# A nanobody against a DUF2188 domain

A tryptophan near the end of the target chain marked this binding site, its backbone hydrogen-bonded to the nanobody's third binding loop, CDR3. The target was a DUF2188 domain-containing protein from Pseudomonadota. Every structure and outcome here was computed, and none came from an assay.

The target sequence: MSKELPKDPENEGWVLGWGVVRNAPWSFIGIYQSEDEAKSAANNAGEGYLVHHGSHKPGTDDFVWTS

The starting nanobody, numbered sequentially along its chain: QVQLVESGGGLVQPGGSLRLSCAASGFTFDDDSMFAMGWFRQAPGQGLEAVAAIILRGGPTYYADSVKGRFTISRDNSKNTLYLQMNSLRAEDTAVYYCAASTPGSRDLTGGYDYWGQGTLVTVSS

The two are predicted to dock like this:
């Protein structure tokens, strides 16, 4: 299965997906094609990690979302 | 102490343009104390709507669907000022516009803002 995430059509160089992050201190584990994959990764990462659908710049720890 | 002060609101005809400014003090755009800044608006009797947002260290911008192609968010670090250029204004753009800033504790571009200005009124009316 390709691991390609859809490009963010509004932000060149960013991709859309389910990110696993912790806000304090900031930590980005990864971005996933499905919510279920992200939830599994959040569980493995430990306390404080949450899942959001959002946008990520590959090669960085940048991830943002909207609610 | 952080302050955000909006200016540039007023009465404008449909199809017109305005540029809003938000002068920031108590932090600089490059000192990493804030993650994002944005513009929100509230029409009478309505909730707040996120209009546009920018990440201060660089990155994507956010625009509400209702303003895409018409509004442009920008900033000038040397003046410590955020801008919203509003073109092709419509009656439904009538609202009080607020400038807001978020600390790094949230990366939600449409929520989680910690500091707010007092607002500037934009009225679009013939």
């Amino acid at each position: 299965m390709s691991k390609e995430l859809p490009k963010d059509p509004e932000n060149e160089g960013w991709v859309l997906g389910w990110g696993v992050v912790r806000n304090a201190p900031w930590s980005f584990i990864g971005i996933y094609q499905s919510e279920d994959e992200a939830k599994s990764a959040a569980n493995n990462a430990g306390e404080g990690y949450l899942v959001h659908h959002g946008s990520h710049k590959p090669g960085t720890d940048d991830f943002v979302w909207t609610s | 102490q952080v302050q955000l002060v909006e200016s540039g609101g007023g009465l404008v005809q449909p199809g017109g343009s305005l540029r809003l400014s938000c002068a920031a003090s108590g932090f600089t755009f490059d000192d990493d104390s804030m993650f994002a800044m944005g513009w929100f608006r509230q029409a009478p009797g309505q909730g707040l709507e996120a209009v546009a947002a920018i990440i201060l260290r660089g990155g994507p911008t956010y625009y509400a669907d209702s303003v895409k192609g018409r509004f442009t968010i920008s900033r000038d670090n040397s003046k410590n000022t955020l801008y919203l250029q509003m073109n092709s204004l419509r009656a439904e753009d009538t609202a009080v516009y607020y400038c807001a800033a978020s600390t790094p504790g949230s990366r939600d571009l449409t929520g989680g803002y910690d500091y707010w200005g007092q607002g500037t009124l934009v009225t679009v009316s013939s």

Each trial replaced one or two binder residues in the best design so far, which we will call the parent.

## Charged residues in CDR2 and CDR3

Trial 1 put glutamate in place of Arg57, a CDR2 residue that formed a salt bridge with the target's Asp62. Relative to the parent, this did not appreciably alter the predicted association, and arginine stayed. The glutamate found no lasting partner. Since even reversing the charge made little difference, that bridge probably contributed little.

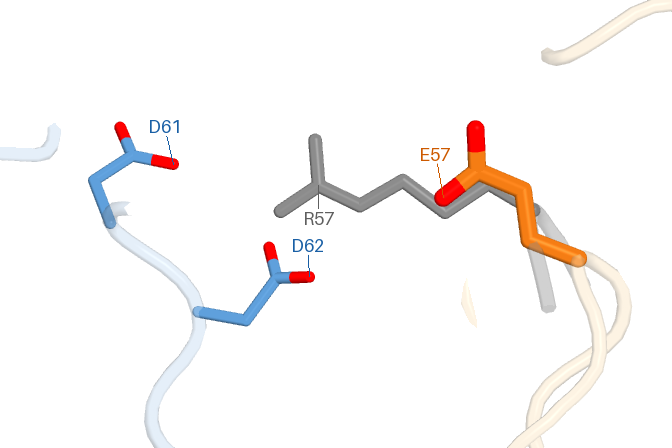
Glutamate in place of Arg57 near target Asp61 and Asp62, with the old side chain gray, the new one orange and target residues blue. Dashes in these pictures mark polar contacts in a single prediction; the text goes by what most predictions agree on, which may be fewer bonds.

Trial 2 put asparagine in place of Asp108 in CDR3. The aspartate lay against target Trp65 and hydrogen-bonded to both the backbone and side chain of target Ser67. With the parent as the baseline, the replacement lowered predicted affinity and was dropped. Asparagine kept the packing and the backbone bond but lost the side-chain bond, suggesting that a neutral amide suited this serine less well than a carboxylate.

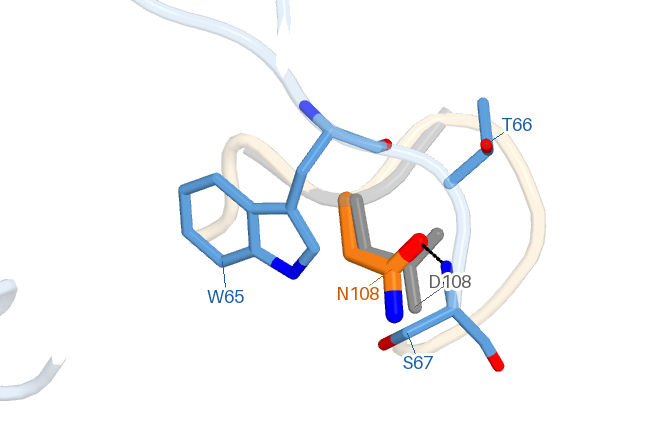
Asparagine in place of Asp108, beside target Trp65, Thr66 and Ser67.

## Around target Ala24 and Trp14

Trial 3 combined tyrosine in place of Gly105 with asparagine in place of Ser106, both in CDR3. The glycine grazed target Asn23, and the serine had no regular partner. With this pair, the binder was predicted to hold the target far more firmly, and it became the parent.

Tyr105 rested on target Ala24 and Asn106 brushed target Asn23 and Trp65, while the binder's Arg107 lost its packing against target Val64. Reaching the loop around Ala24 plausibly helped, though neither replacement was tested alone.

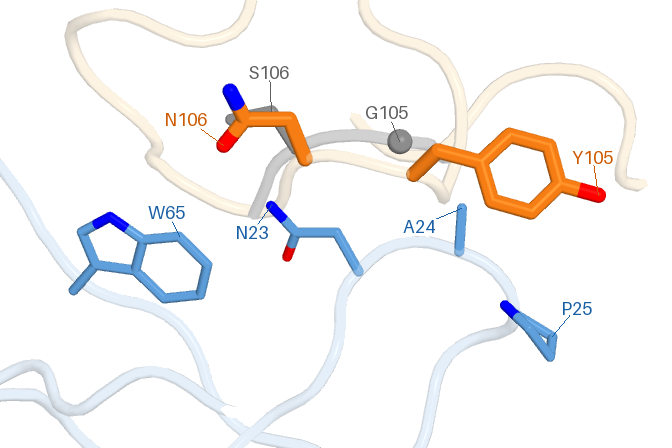
Tyrosine in place of Gly105 and asparagine in place of Ser106, with target Asn23, Ala24, Pro25 and Trp65.

Trial 4 took us back to CDR2, with arginine in place of Pro60 and asparagine in place of Tyr62. The proline sat against target Asn11, Trp14 and Val64, and the tyrosine against target Thr66. Together the replacements strengthened the modelled association, and both were carried forward.

Arg60 kept the proline's partners while adding a salt bridge to target Asp8 and a hydrogen bond to target Ser55. Asn62 only skimmed target Thr66. Arginine can pack with its stem and bond with its charged tip, a likely explanation, although the gain belonged to the pair.

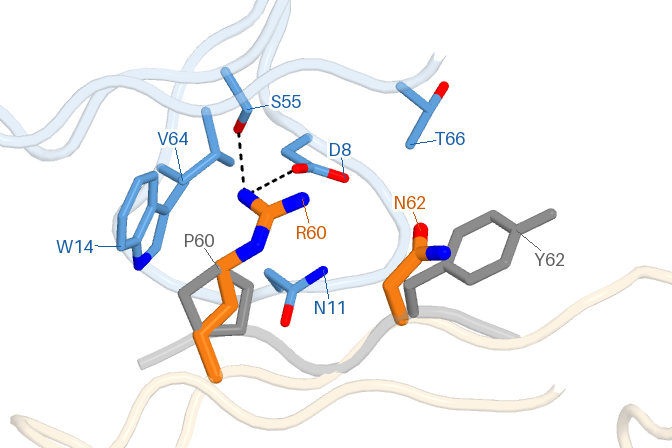
Arginine in place of Pro60 and asparagine in place of Tyr62, with target Asp8, Asn11, Trp14, Ser55, Val64 and Thr66.

## Along the target's tail

Trial 5 put lysine in place of Arg107 and glycine in place of Asp108. On the target, the arginine packed against Trp26 and Trp65, paired backbones with Trp65 and formed a salt bridge with Asp62. The aspartate touched target Trp65 and Thr66 and bonded to Ser67. Predicted affinity fell far below the parent's, and the pair was discarded. No reliable bound arrangement emerged, so we can only infer that losing these side chains, or loosening the loop with glycine, was costly.

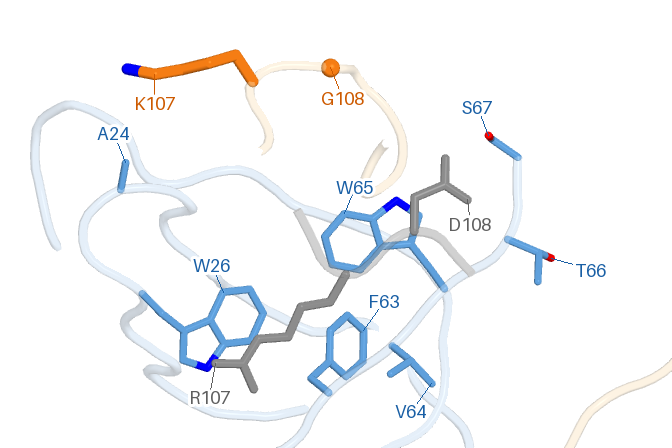
Lysine in place of Arg107 and glycine in place of Asp108, laid onto the parent's pose near target Ala24, Trp26 and Phe63 through Ser67.

Trial 6 put glutamine in place of Thr110, a CDR3 residue that lay against target Thr66 and bonded to the backbone of target Ser67. The binder was predicted to hold the target less firmly, so threonine stayed. Glutamine kept the packing but lost the bond. New packing of binder Lys68 on target Glu10, and binder Asp108 on target Ser67, apparently could not make up for a well-placed hydroxyl.

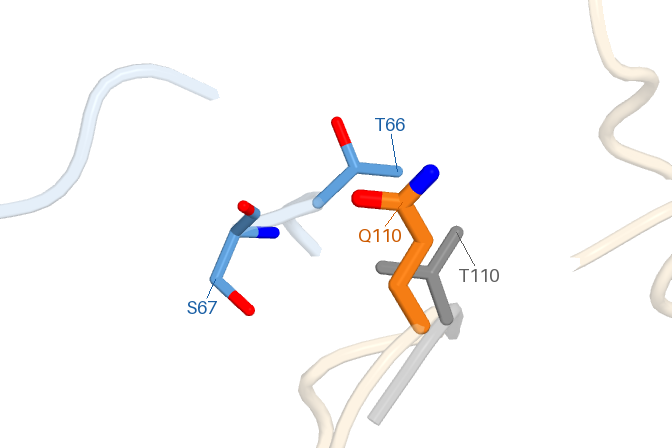
Glutamine in place of Thr110, beside target Thr66 and Ser67.

Trial 7 again put asparagine in place of Asp108, which in this parent touched target Trp65 and Thr66 and bonded to Ser67. This weakened the predicted association and was dropped. Here the Ser67 side-chain bond survived, while the backbone bond and Thr66 packing disappeared. In both settings, the amide seemed unable to reproduce the carboxylate's full grip.

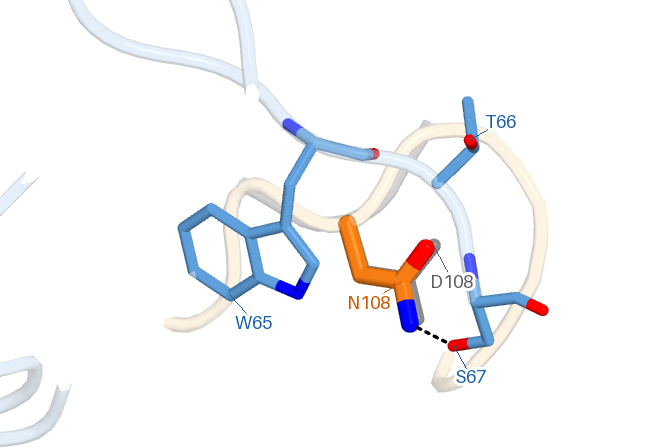
Asparagine in place of Asp108 in the updated parent, with target Trp65, Thr66 and Ser67.

## Target Trp14, Val64 and their surroundings

Trial 8 put leucine in place of Ile55, a CDR2 residue resting on target Trp14. Against the parent, this raised computed affinity, and leucine was carried forward. It touched the same tryptophan, so the contacts did not explain the gain. Perhaps branching farther from the backbone fitted the ring better.

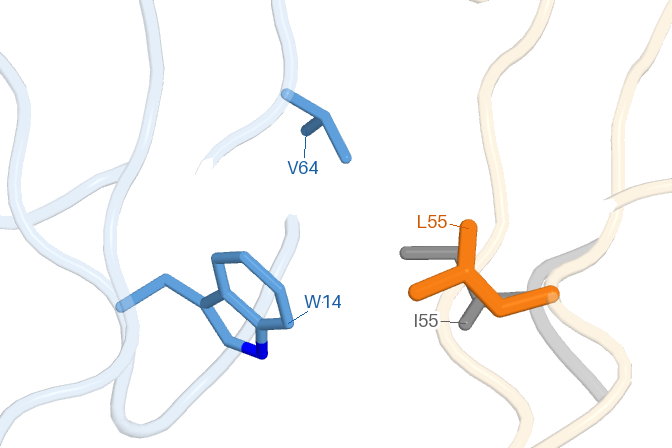
Leucine in place of Ile55, near target Trp14 and Val64.

Trial 9 paired histidine in place of Asn106 with phenylalanine in place of Leu109. The asparagine brushed target Asn23 and Trp65, while the leucine, also in CDR3, packed against target Val64 and paired backbones with Trp65. The binder was predicted to hold far less firmly, and the parent stood. The variant could not be placed reliably on the target; either ring might have crowded the interface.

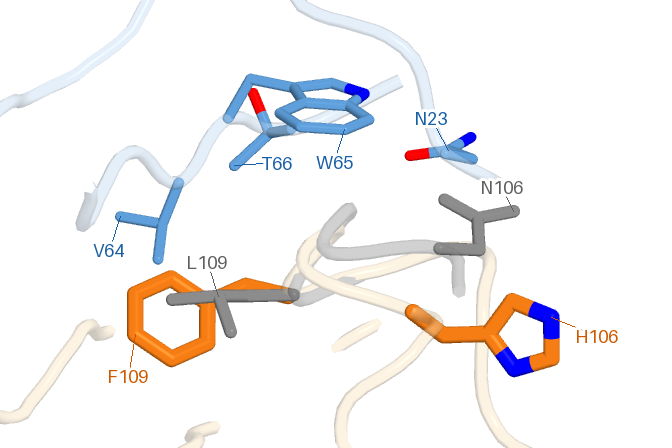
Histidine in place of Asn106 and phenylalanine in place of Leu109, with target Asn23, Val64, Trp65 and Thr66.

Trial 10 put serine in place of Ala36 in CDR1 and arginine in place of Pro104 in CDR3. The alanine had no lasting target contact, and the proline just grazed target Asn23 and Trp26. The pair greatly weakened the predicted association and was dropped. Neither new residue engaged the target steadily, so contacts explained little. A change in loop shape or internal packing may have been responsible.

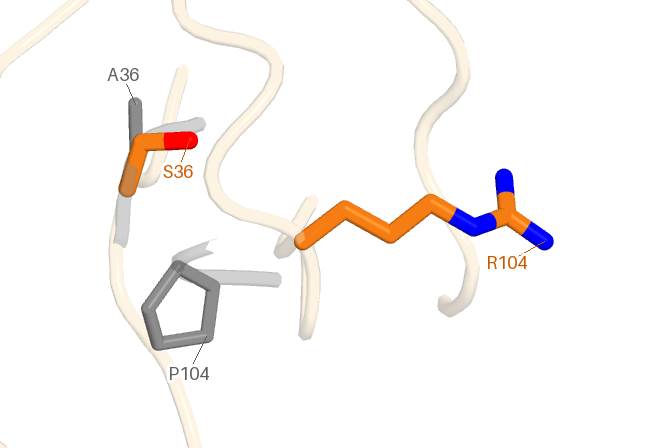
Serine in place of Ala36 and arginine in place of Pro104, with no target residue close enough to draw.

Trial 11 brought leucine in place of Thr61 in CDR2 and methionine in place of Leu109. The threonine made a backbone hydrogen bond to target Asn11, and Leu109 met target Val64 and Trp65. Expected affinity dropped far below the parent's, and neither was kept. Yet all those contacts persisted, leaving the loss unexplained. Side-chain shape may have mattered at either position.

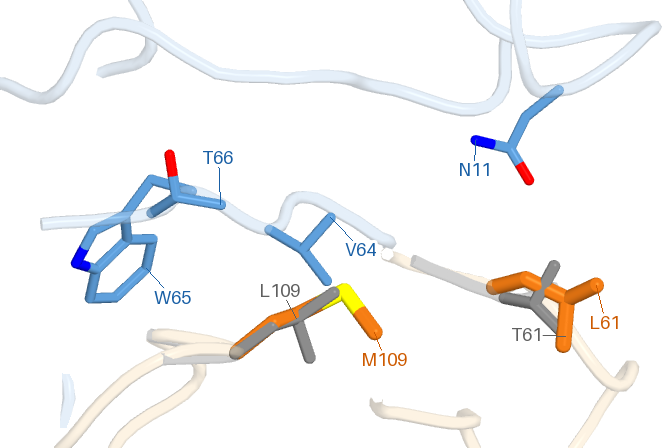
Leucine in place of Thr61 and methionine in place of Leu109, with target Asn11, Val64, Trp65 and Thr66.

## The target's tail and the Ala24 loop

Trial 12 put threonine in place of Asn62, which only skimmed target Thr66. The modelled binder held the target less firmly, so asparagine stayed. Threonine made the same faint contact, which offered no explanation.

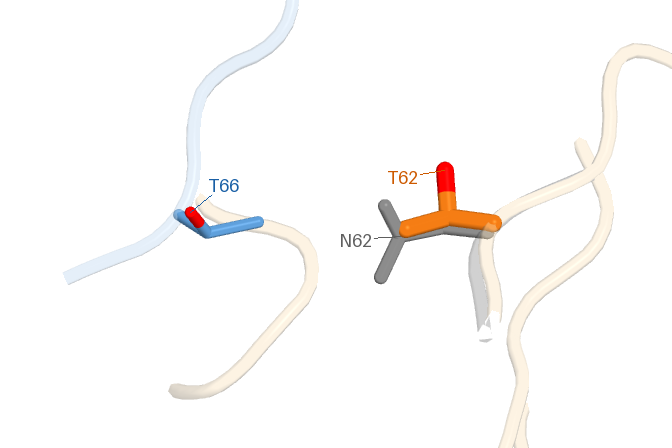
Threonine in place of Asn62, beside target Thr66.

Trial 13 combined tryptophan in place of Tyr105 with valine in place of Leu109. The tyrosine now covered target Asn23, Ala24 and Pro25, while the leucine still met target Val64 and Trp65. Relative to the parent, the pair weakened the predicted association and was set aside. Tryptophan traded target Asn23 for Trp26, and valine retained leucine's contacts. Either the shifted ring or the shorter valine could have fitted less well.

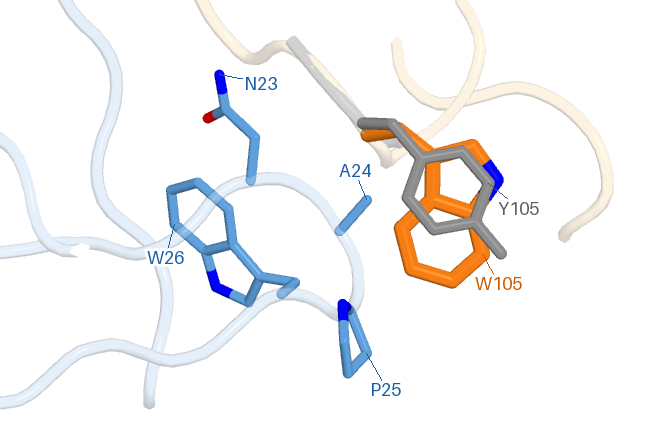
Tryptophan in place of Tyr105, with target Asn23, Ala24, Pro25 and Trp26.

Trial 14 put isoleucine in place of both Asp108 and Leu109, which together engaged the target from Val64 through Ser67. This sharply lowered predicted affinity, and the parent remained. No dependable complex emerged. Isoleucine's side chain cannot form aspartate's hydrogen bonds, a plausible cost, but the neighboring replacement may also have contributed.

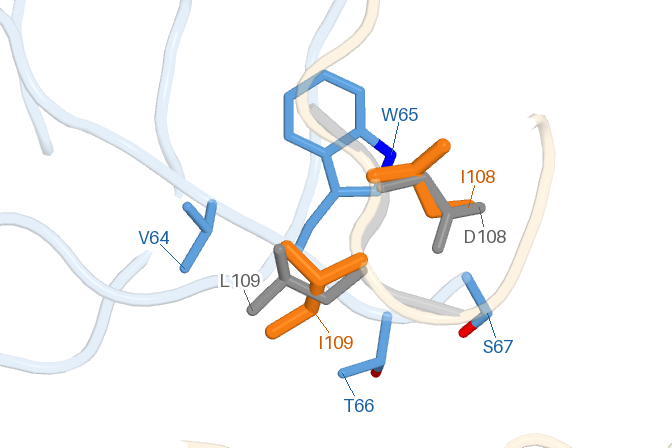
Isoleucine in place of both Asp108 and Leu109, with target Val64 through Ser67.

Trial 15 put asparagine in place of Tyr105, the ring lying across target Asn23, Ala24 and Pro25. The binder was predicted to hold about as firmly, and tyrosine stayed. Asn105 packed against target Ala24, paired backbones with it and bonded to the backbone of target Trp26, while binder Asn106 settled against target Asn23. Hydrogen bonding apparently made up for the lost ring.

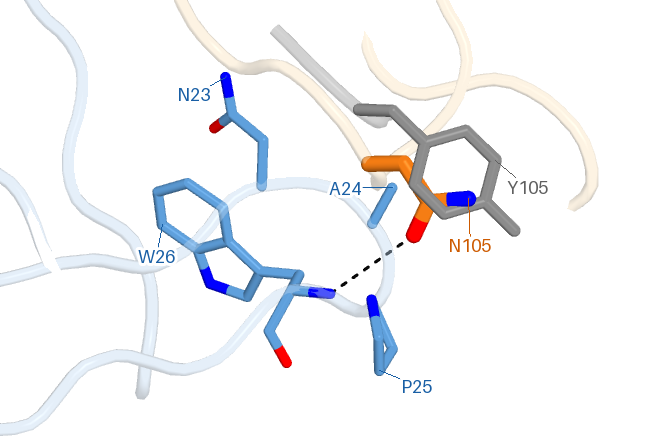
Asparagine in place of Tyr105, with target Asn23, Ala24, Pro25 and Trp26.

Trial 16 put isoleucine in place of Phe35 in CDR1 and leucine in place of Thr110. The phenylalanine rested on target Val64, while the threonine touched target Thr66 and bonded to the Ser67 backbone. The pair greatly weakened the computed association and was dropped. Ile35 lost steady contact with the target, and Leu110 kept the packing without the bond, although binder Asp108 gained packing on target Ser67. Either loss could have mattered.

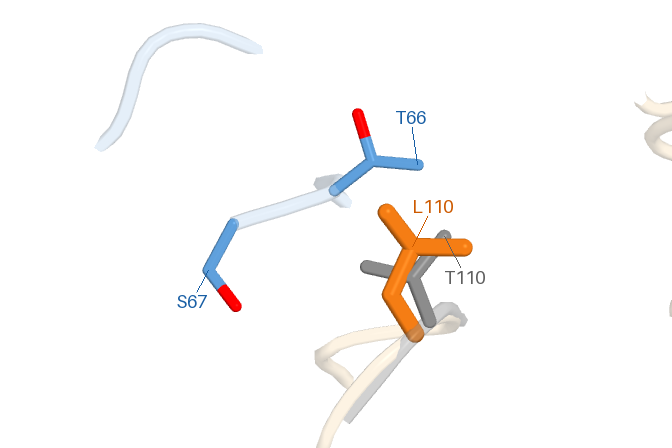
Leucine in place of Thr110, beside target Thr66 and Ser67.

## The whole interface

The best design came from trial 8. It carried Leu55, Arg60, Asn62, Tyr105 and Asn106, and was predicted to bind far better than the start.

Its sequence: QVQLVESGGGLVQPGGSLRLSCAASGFTFDDDSMFAMGWFRQAPGQGLEAVAAILLRGGRTNYADSVKGRFTISRDNSKNTLYLQMNSLRAEDTAVYYCAASTPYNRDLTGGYDYWGQGTLVTVSS

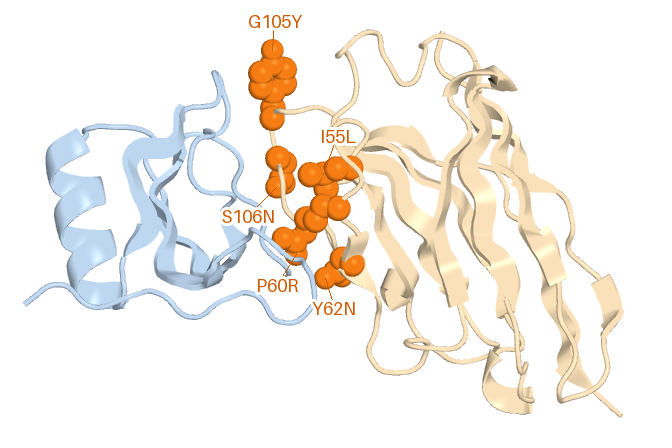
The final complex, with the target pale blue, the binder pale orange and side chains that differ from the start as orange spheres.

So what did this target want? The predictions favored a CDR3 lying along its tail, with binder Arg107 and Leu109 bonded to the backbone of target Trp65. A carboxylate at binder position 108 and a short hydroxyl side chain at 110 held target Ser67. Binder Phe35 and Leu109 covered target Val64, leucine at 55 suited target Trp14, and a long, positive side chain at 60 reached target Asp8. Binder Thr61 and the framework's Lys68 added bonds to target Asn11 and Glu10, respectively, while position 105 accepted either tyrosine's packing or asparagine's hydrogen bonds.

On the binder, the predictions argued against asparagine at 108, glutamine at 110 and threonine at 62. They also disfavored every pair that disturbed Phe35, Ala36, Thr61, Pro104, Arg107 or Leu109, though none of those replacements was tested alone.